The surface of glutaredoxin 2 from Zetaproteobacteria considered here was built from helices, with loops and one strand at its edges. Its centre was largely nonpolar, and its rim carried several basic residues and a few acidic ones. Glutaredoxins are small thiol-disulfide oxidoreductases. The binder was an antibody Fv, made of one heavy and one light variable domain. Nothing described here was made or assayed: structures and binding effects alike are computer predictions. Residues were numbered sequentially along each chain as shown, not by an antibody scheme.

Target, glutaredoxin 2: MSTTTPLLPHIQMMSRRDCCLCDDAGAVITAAAEQGWCTWESINVEQDKGLLLRYGMDVPVLVSEGEVLFKHRVTAEQLESALLEIADRGREAA

Starting Fv, heavy then light chain: VH: EVQLVESGGGLVQPGRSLRLSCAASGFTFSSYYMHWVRQAPGKGLEWVSGISSDSDYIGYADSVKGRFTISRDNAKNSLYLQMNSLRAEDTALYYCAKDDFSIENPGQGIDVWGQGTMVTVSS VL: DIQMTQSPSSVSASVGDRVTITCRATQGISYFLAWYQQKPGKAPKLLIYAADDLQSGVPSRFSGSGSGTDFTLTISSLQPEDFATYYCQQQYNYPFTFGGGTKVEIK

Computed backbone of the complex, before any changes:
């Protein structure tokens, strides 16, 4: 039916186990995803030395299409603003 | 050419305060985590405190929590340690330390150390 | 807090000997471990990062191994300039604790 509908923003949260800040950020992203504003996945940096060296001390790191959006902490308001910006860019590019 | 130069050490009585400074040069200071590490005479290394590049993730050793405050001024390429309520067991050589970690340049570990500034707490 | 137990506390060795130093964490720290060398009167020097990656300018006789909780620094053939104290450090969680150190002495 739609051939040019913009895709939802996809967030990769660089994370690790035993990370309270990652749990907090995950709750914020989950709420946004439940409202239909994004998709997301959690990526455990402990399993890849490249990711560990790149993100390991800054986790959680929220990345979309290779761009770092936030590190350590994010609020619902901050995330919503960033997701709107990404969606606007996708509509203009399309 | 990366340099870290500590200052502000000295002899003080217990209960008094000191402020340590570290002047950084030769690298983009604002991109890197920074640490204070101390070494009591004849003893091992002790991590004292660390601070993320934009100061949004700070930590302290249990022995100094509530007494010491780490801070940085990225415009001045400077790292600070405010040390309050000093005790004899705080006597040590205090190193300013640069972490190699940066999102722009993947890394880990303390790759550059200053020469240290000596703090002696004695009555 | 994560405690790092380093052993032995000292070792006497001769030039040419293989020296092995171990470091054990009280919880899993993945590859978030660094090794440092310190000579008397000098600041420490980074040898190994991410458990087994050799820092630039460090001789290849130094190597690191391990992940999780158990880590090893090996000097394959001890040289005169290697007599020093060695420390491990975890950077998994604040506080970024060091091991107690291992002094490598001439026999």
């Amino acid at each position: 039916m739609s051939t040019t509908t913009p895709l939802l923003p996809h967030i990769q949260m660089m994370s690790r186990r035993d990370c309270c800040l990652c749990d907090d950020a995950g709750a914020v992203i989950t709420a946004a995803a439940e409202q239909g504003w994004c998709t997301w996945e959690s990526i455990n940096v402990e399993q890849d030395k490249g990711l560990l060296l790149r993100y390991g001390m800054d986790v959680p790191v929220l990345v979309s299409e290779g761009e770092v959006l936030f590190k350590h902490r994010v609020t619902a308001e901050q995330l919503e603003s960033a997701l709107l910006e990404i969606a606007d860019r996708g509509r203009e590019a399309a | 050419e990366v340099q870290l130069v500590e200052s502000g050490g000295g002899l003080v009585q217990p209960g008094r305060s000191l402020r340590l400074s570290c002047a950084a040069s030769g690298f983009t200071f604002s991109s890197y985590y920074m640490h204070w590490v101390r070494q009591a005479p004849g003893k091992g290394l002790e991590w004292v405190s660390g601070i993320s590049s934009d100061s949004d993730y700070i930590g302290y050793a249990d022995s100094v929590k509530g007494r010491f405050t780490i801070s940085r001024d990225n415009a001045k390429n400077s790292l600070y340690l405010q040390m309050n309520s000093l005790r004899a067991e705080d006597t040590a050589l205090y190193y300013c330390a640069k972490d190699d970690f940066s999102i722009e340049n993947p890394g880990q570990g303390i790759d550059v150390w200053g020469q240290g500034t000596m703090v002696t707490v004695s009555s | 807090d994560i405690q790092m137990t380093q052993s032995p506390s000292s070792v006497s060795a001769s030039v040419g000997d293989r020296v092995t130093i171990t470091c054990r964490a009280t919880q899993g720290i993945s590859y978030f471990l660094a090794w440092y060398q310190q000579k008397p009167g000098k600041a420490p020097k980074l040898l190994i990062y991410a458990a087994d990656d050799l820092q630039s300018g460090v001789p290849s006789r130094f190597s690191g191994s391990g992940s999780g909780t158990d880590f090893t620094l090996t000097i394959s053939s001890l040289q005169p300039e290697d007599f020093a104290t060695y420390y491990c450090q975890q950077q998994y969680n604040y506080p970024f604790t060091f091991g107690g150190g291992t002094k490598v002495e001439i026999k």

In the starting model, the target's Leu52, Leu53, Gly56 and Met57 lay at the centre of the interface. Heavy Phe101 and Pro106, from the third heavy-chain loop, met this region, as did light Phe32, Tyr49 and Phe96. Heavy Tyr33 contacted Met57 and hydrogen-bonded to Asp58 and His72. Around the rim, light Asp52 and Asp53 formed salt bridges with the target's Lys49, heavy Asp54 paired with Lys71, and light Tyr92 lay against Arg16 and Glu46. Each variant below was compared with the baseline, meaning the best design up to that point, and replaced it only if it was predicted to be better.

The first variant changed heavy tyrosine 33 to arginine, in the first heavy-chain loop. It was expected to be a far weaker binder, and the baseline stood. Tyr33 had rested on the target's Met57, with hydrogen bonds to that residue's backbone and to Asp58 and His72. Arg33 could not be placed reliably, so no replacement contacts can be described. Arginine lacks the aromatic ring that had covered Met57, which probably contributed to the loss.

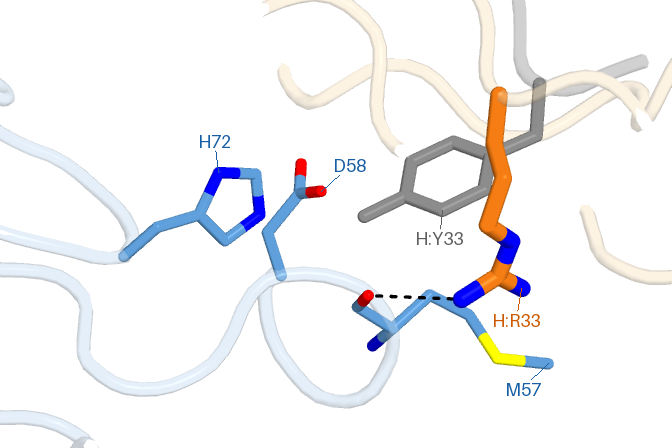
Heavy tyrosine 33 to arginine, shown with the target's Met57, Asp58 and His72. The close-ups each come from a single predicted structure, whose polar contacts are dashed; the discussion ignores those that don't recur across predictions.

In the third light-chain loop, phenylalanine 96 was swapped for tyrosine. This variant was predicted to be deleterious, and the baseline was kept. Both side chains lay against the target's Met57, but the added hydroxyl gained no recorded partner there, and a polar group in a nonpolar contact may have carried a cost. Elsewhere, heavy Asp54 lost its salt bridge with Lys71, and light Ser30 lost its hydrogen bond to the backbone of Glu46.

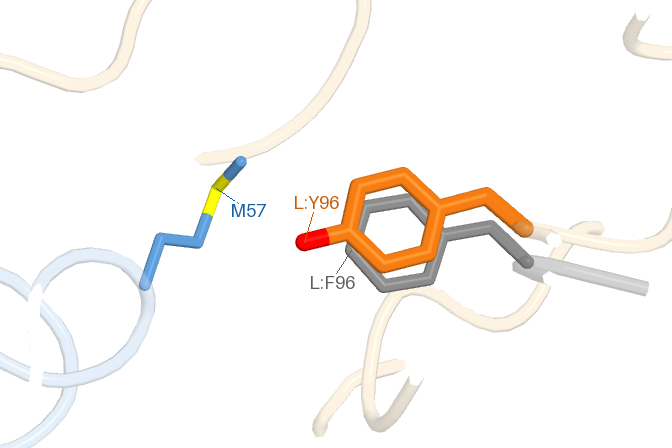
Light phenylalanine 96 to tyrosine, shown with the target's Met57.

Light glutamine 91 to tryptophan, in the same loop, underperformed the baseline in silico by a wide margin and was set aside. Gln91 had made only marginal contact with the target's Met57, whereas Trp91 lay firmly against it. That gain came with the loss of the heavy Asp54 salt bridge to Lys71 and of the backbone pairing between heavy Gly107 and Leu53. The much larger side chain may have disturbed the surrounding fit.

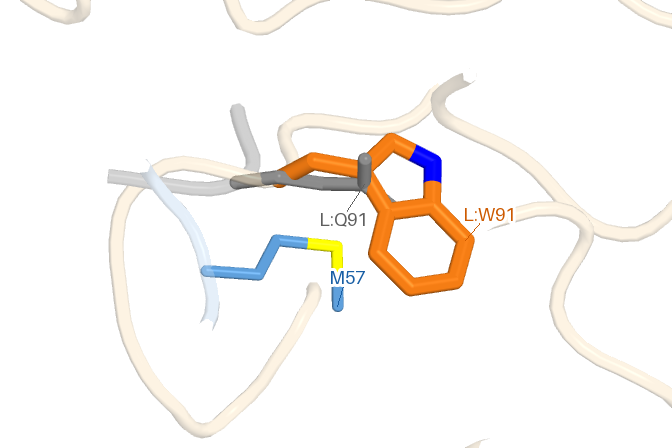
Light glutamine 91 to tryptophan, shown with the target's Met57.

The next swap, light serine 30 to tyrosine in the first light-chain loop, gave a variant inferior to the baseline by the score, and it was not carried forward. Ser30 had touched the target's Glu46 and hydrogen-bonded to its backbone. Tyr30 kept contact with Glu46 and added a hydrogen bond to Arg17, while heavy Tyr33 gained contact with Asp58. Against these gains stood the lost salt bridge between heavy Asp54 and Lys71. The contacts alone do not settle why the balance was unfavourable.

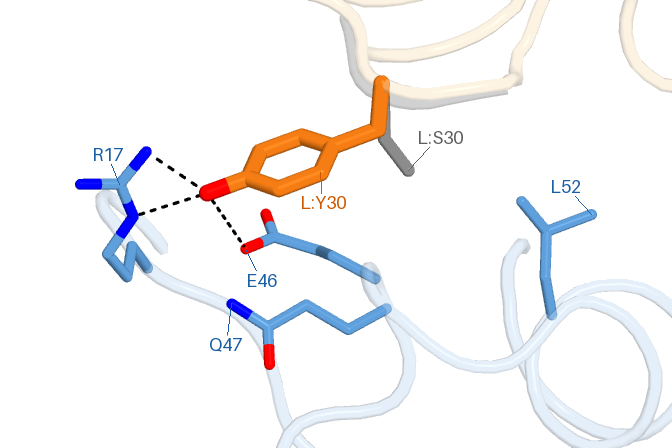
Light serine 30 to tyrosine, shown with the target's Arg17, Glu46, Gln47 and Leu52.

Two neighbouring light-chain residues were then changed together: tyrosine 31 to glycine and phenylalanine 32 to aspartate. The pair was expected to reduce affinity greatly, so the baseline remained. Tyr31 had covered the target's Lys49 and Leu52, and Phe32 had covered Leu52 and Gly56. Neither new residue had a dependable position in the model. The double swap removed two aromatic side chains from a partly nonpolar area, a plausible source of the loss, though the two effects cannot be separated.

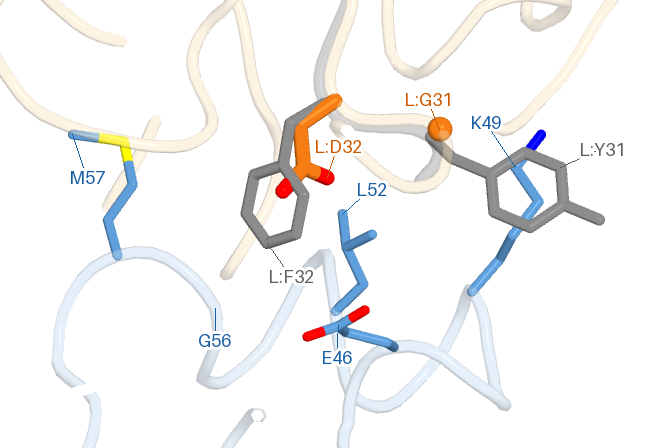
Light tyrosine 31 to glycine and phenylalanine 32 to aspartate, laid onto the earlier design's pose, with the target's Glu46, Lys49, Leu52, Gly56 and Met57.

Heavy serine 53 to lysine, in the second heavy-chain loop, was predicted to be deleterious, and the baseline was unchanged. Ser53 had only grazed the target's Lys71. Lys53 formed a salt bridge with Asp58 but also stood near Lys71, and repulsion between the two positive charges may have offset the new attraction. The backbone pairing of heavy Gly107 with Leu53 and the hydrogen bond from light Ser30 to Glu46 also disappeared.

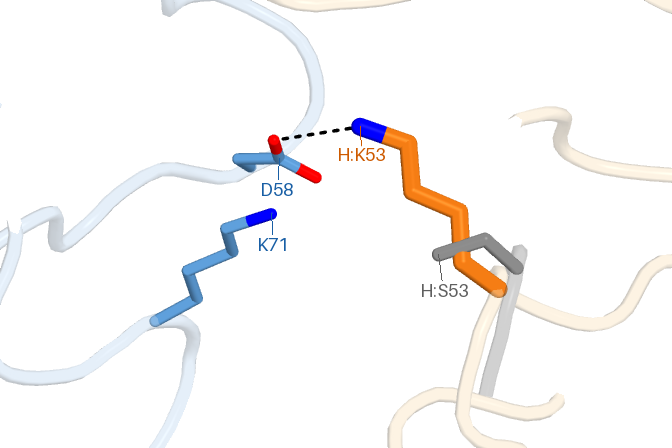
Heavy serine 53 to lysine, shown with the target's Asp58 and Lys71.

A further variant joined heavy tyrosine 33 to phenylalanine with light serine 30 to tryptophan. By the score it was far inferior to the baseline, which was retained. Phe33 still covered the target's Met57 but lost all of Tyr33's hydrogen bonds, as expected without the hydroxyl. Trp30 contacted Glu46 and Gln47 but gave up the hydrogen bond that Ser30 had made to the backbone of Glu46. Some contacts appeared elsewhere, including a hydrogen bond from heavy Asp54 to His72, while heavy Asp99 lost Met57. The model does not show which swap did more harm.

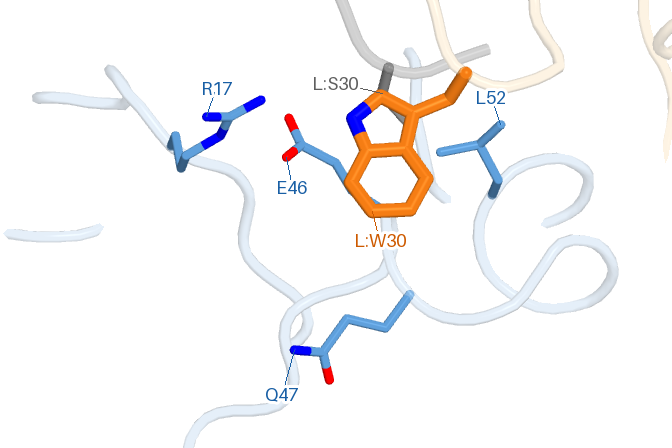
Light serine 30 to tryptophan, shown with the target's Arg17, Glu46, Gln47 and Leu52.

Heavy tyrosine 33 to serine was combined with heavy serine 53 to arginine. This variant was expected to be a much weaker binder and was dropped. Tyr33 had supplied both the ring over the target's Met57 and the hydrogen bonds to Asp58 and His72, while Ser53 had contributed little. Neither replacement could be located with confidence. Serine is too small to replace the tyrosine ring, which probably mattered, but the share due to Arg53 is unknown.

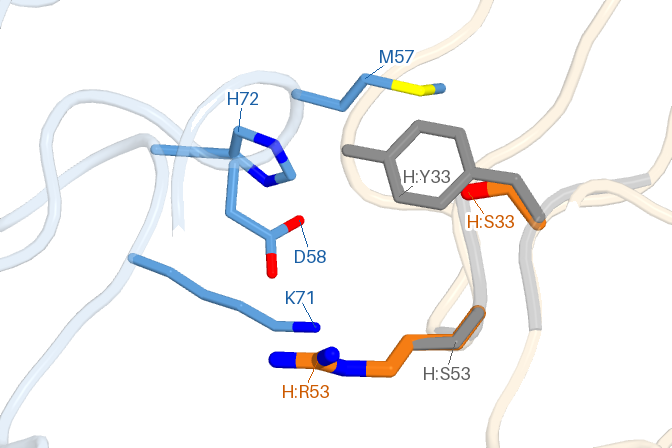
Heavy tyrosine 33 to serine and serine 53 to arginine, laid onto the earlier design's pose, with the target's Met57, Asp58, Lys71 and His72.

Light glutamine 27 to serine, in the first light-chain loop, was predicted to be neutral, and with no improvement the baseline was kept. Gln27 had hydrogen-bonded to the target's Asp18, at the edge of the interface. The shorter Ser27 made no lasting contact with the target. The hydrogen bond therefore seems to have added little to predicted binding.

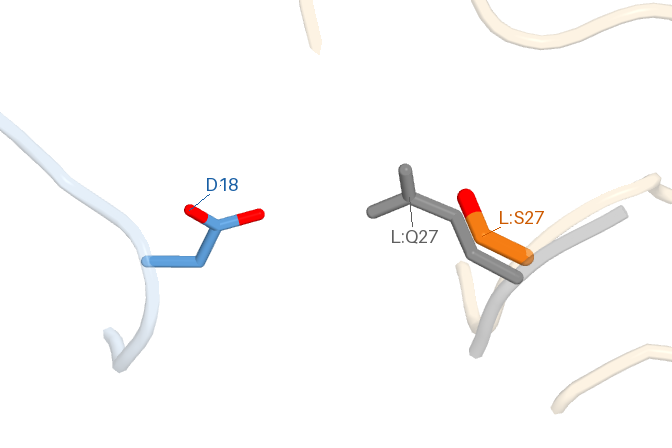
Light glutamine 27 to serine, shown with the target's Asp18.

In the third heavy-chain loop, aspartate 99 to glutamine gave a variant that underperformed in silico by a large margin, leaving the baseline in place. Asp99 had lain against the target's Met57, and Gln99 made only slight contact with it. The heavy Asp54 salt bridge to Lys71 and the light Ser30 hydrogen bond to Glu46 were lost as well. These changes look modest beside so large a predicted penalty, and the contacts do not fully explain it.

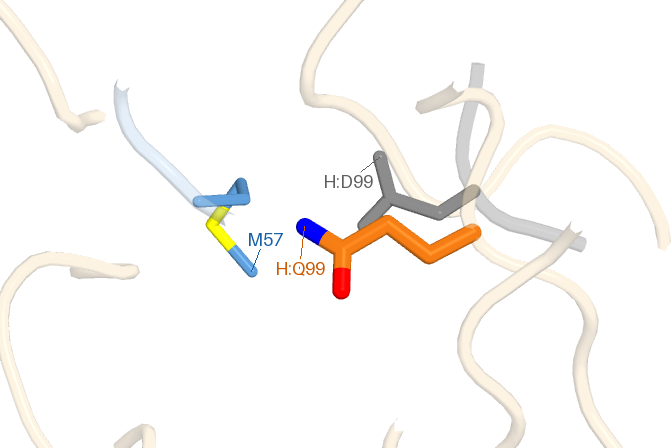
Heavy aspartate 99 to glutamine, shown with the target's Met57.

The following variant paired heavy isoleucine 103 to asparagine with light tyrosine 92 to arginine. It was expected to enhance affinity and became the new baseline. At heavy 103 the contact was marginal both before, with the target's Arg54, and after, with Lys71. At light 92, the backbone hydrogen bond to Arg16 and the side-chain hydrogen bond to the backbone of Arg17 persisted. Arg92 replaced tyrosine's hydrogen bond to Glu46 with a salt bridge, a pairing of opposite charges that may have helped despite the nearby positive charge of Arg16. The benefit belongs to the pair, since neither swap was tested alone. It came even though heavy Asp54 lost Lys71 and light Ser30 lost its hydrogen bond to Glu46.

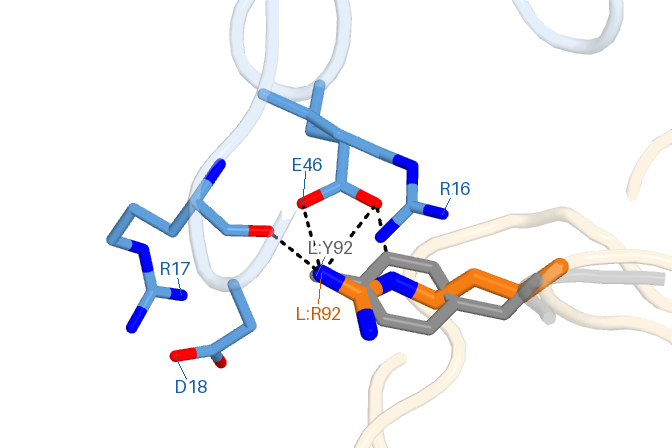
Light tyrosine 92 to arginine, shown with the target's Arg16, Arg17, Asp18 and Glu46.

On this new baseline, light tyrosine 31 was changed to methionine. The variant outperformed its parent in silico and was carried forward. Tyr31 now touched only the target's Lys49, and Met31 touched the same residue. With the listed contacts unchanged, they do not explain the gain. At most, the result suggests that a flexible, nonpolar side chain was well tolerated there.

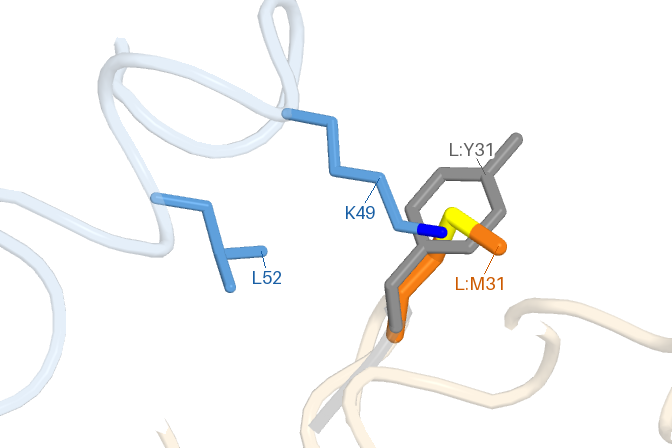
Light tyrosine 31 to methionine, shown with the target's Lys49 and Leu52.

Heavy glutamine 108 to methionine, near the end of the third heavy-chain loop, was superior to the baseline by the score and replaced it. Gln108 had only skimmed the target's Leu53. Met108 lay against Leu52, Leu53 and Met57 together. Replacing a polar side chain with a nonpolar one beside three nonpolar residues is a likely reason for the predicted improvement.

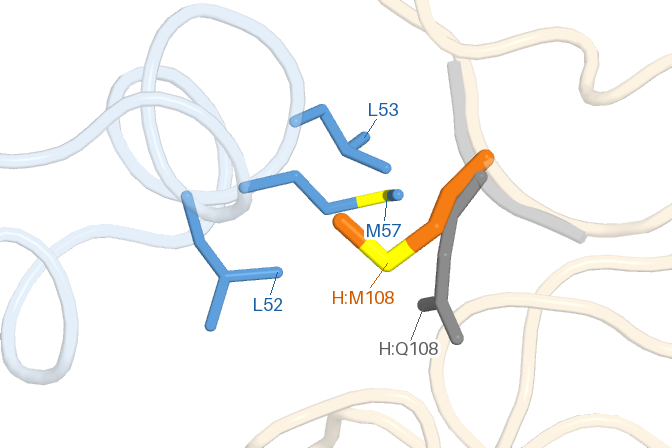
Heavy glutamine 108 to methionine, shown with the target's Leu52, Leu53 and Met57.

Light position 31 was then revisited, with methionine changed to aspartate. The swap was expected to reduce affinity sharply, and the baseline kept its methionine. Met31 had rested against the target's Lys49, whereas Asp31 had no reliable position. An acidic residue might have been expected to suit a lysine, but light Asp52 and Asp53 already paired with Lys49, so another negative charge may have been of little use.

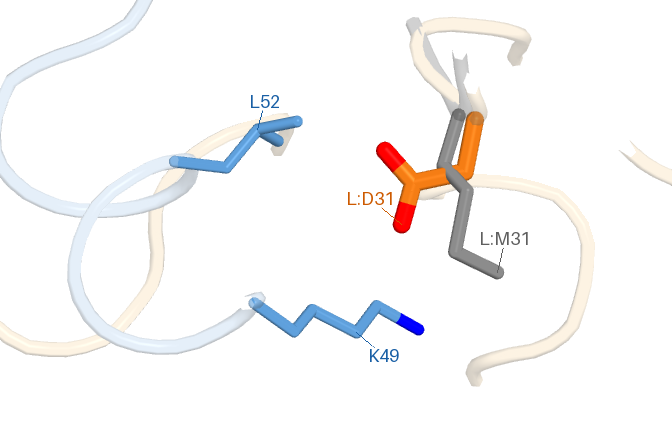
Light methionine 31 to aspartate, laid onto the earlier design's pose, with the target's Lys49 and Leu52.

Light alanine 50 to aspartate, in the second light-chain loop, was predicted to be strongly deleterious and was rejected. The backbone of Ala50 had hydrogen-bonded to the target's Lys49. Asp50 could not be placed confidently, so the fate of that bond is uncertain. Here too, the added negative charge lay close to light Asp52 and Asp53, and crowding of like charges may have contributed.

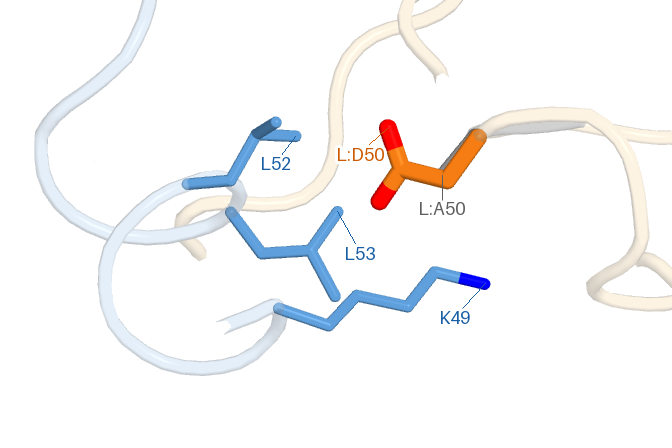
Light alanine 50 to aspartate, laid onto the earlier design's pose, with the target's Lys49, Leu52 and Leu53.

In the third heavy-chain loop, phenylalanine 101 to leucine was joined with proline 106 to tryptophan. The double variant was expected to be a far weaker binder, and the baseline was not replaced. Phe101 had spanned the target's Arg54, Tyr55, Met57 and Asp58, while Pro106 had touched Leu53. Neither new side chain was modelled with confidence. Leucine lacks phenylalanine's ring and tryptophan is much bulkier than proline, so either change could have upset the fit, and their effects cannot be divided.

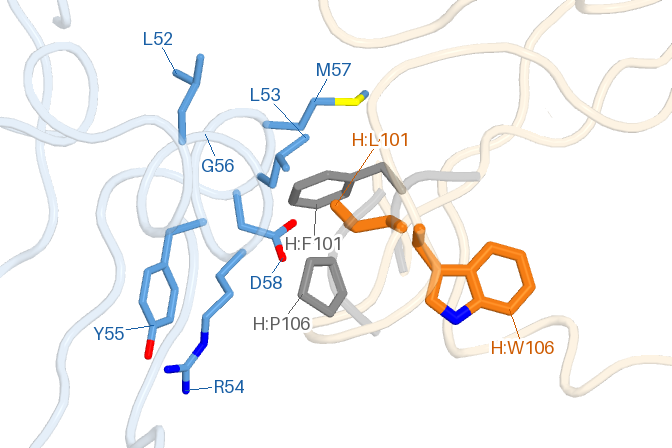
Heavy phenylalanine 101 to leucine and proline 106 to tryptophan, shown with the target's Leu52, Leu53, Arg54, Tyr55, Gly56, Met57 and Asp58.

The best design overall was therefore the baseline carrying heavy asparagine 103 and methionine 108 with light methionine 31 and arginine 92. It was predicted to be a far stronger binder than the starting Fv, and its modelled interface was confident.

Final Fv, heavy then light chain: VH: EVQLVESGGGLVQPGRSLRLSCAASGFTFSSYYMHWVRQAPGKGLEWVSGISSDSDYIGYADSVKGRFTISRDNAKNSLYLQMNSLRAEDTALYYCAKDDFSNENPGMGIDVWGQGTMVTVSS VL: DIQMTQSPSSVSASVGDRVTITCRATQGISMFLAWYQQKPGKAPKLLIYAADDLQSGVPSRFSGSGSGTDFTLTISSLQPEDFATYYCQQQRNYPFTFGGGTKVEIK

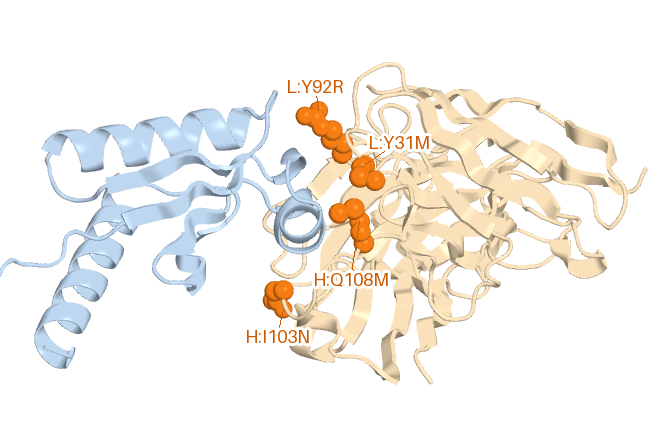
The whole final complex, with the target in pale blue, the binder in pale orange and the side chains that differ from the start as orange spheres.

Taken together, the predictions favored a binder that covered the target's Leu52, Leu53 and Met57 with well-fitted nonpolar side chains. Heavy Met108 gave the clearest example, having been tested alone. Heavy Phe101 and Pro106 also served this region, and changing them together was predicted to be costly. At light 96, phenylalanine was favored over tyrosine. Size alone was not enough, since tryptophan at light 91 gained contact with Met57 and still scored far worse.

Heavy position 33 favored tyrosine, which joined an aromatic ring to hydrogen-bonding ability. Arginine alone was predicted to be much worse, as were phenylalanine and serine, although those two were each tested beside a second swap. Heavy Asp99 was also best left alone, for reasons the contacts only partly showed.

Around the rim, charge had to be placed with care. Light Asp52 and Asp53 kept their salt bridges with the target's Lys49, but further acid at light 31 or 50 was predicted to be strongly harmful. Light 31 favored methionine over tyrosine. Light Arg92 could pair with Glu46, though its benefit was never separated from that of heavy Asn103. Lysine at heavy 53 was unfavorable near Lys71, and arginine there also failed, but only alongside the loss of Tyr33. Light Ser30 was better kept small: tyrosine was predicted to be worse, and tryptophan appeared only in a poor double variant.

Not every polar contact deserved protection. Losing the hydrogen bond from light Gln27 to Asp18 was predicted to be neutral, and the salt bridge from heavy Asp54 to Lys71 was absent from the best design. The predictions thus favored securing the nonpolar centre and heavy Tyr33 first, then matching charges at the rim without crowding like charges together.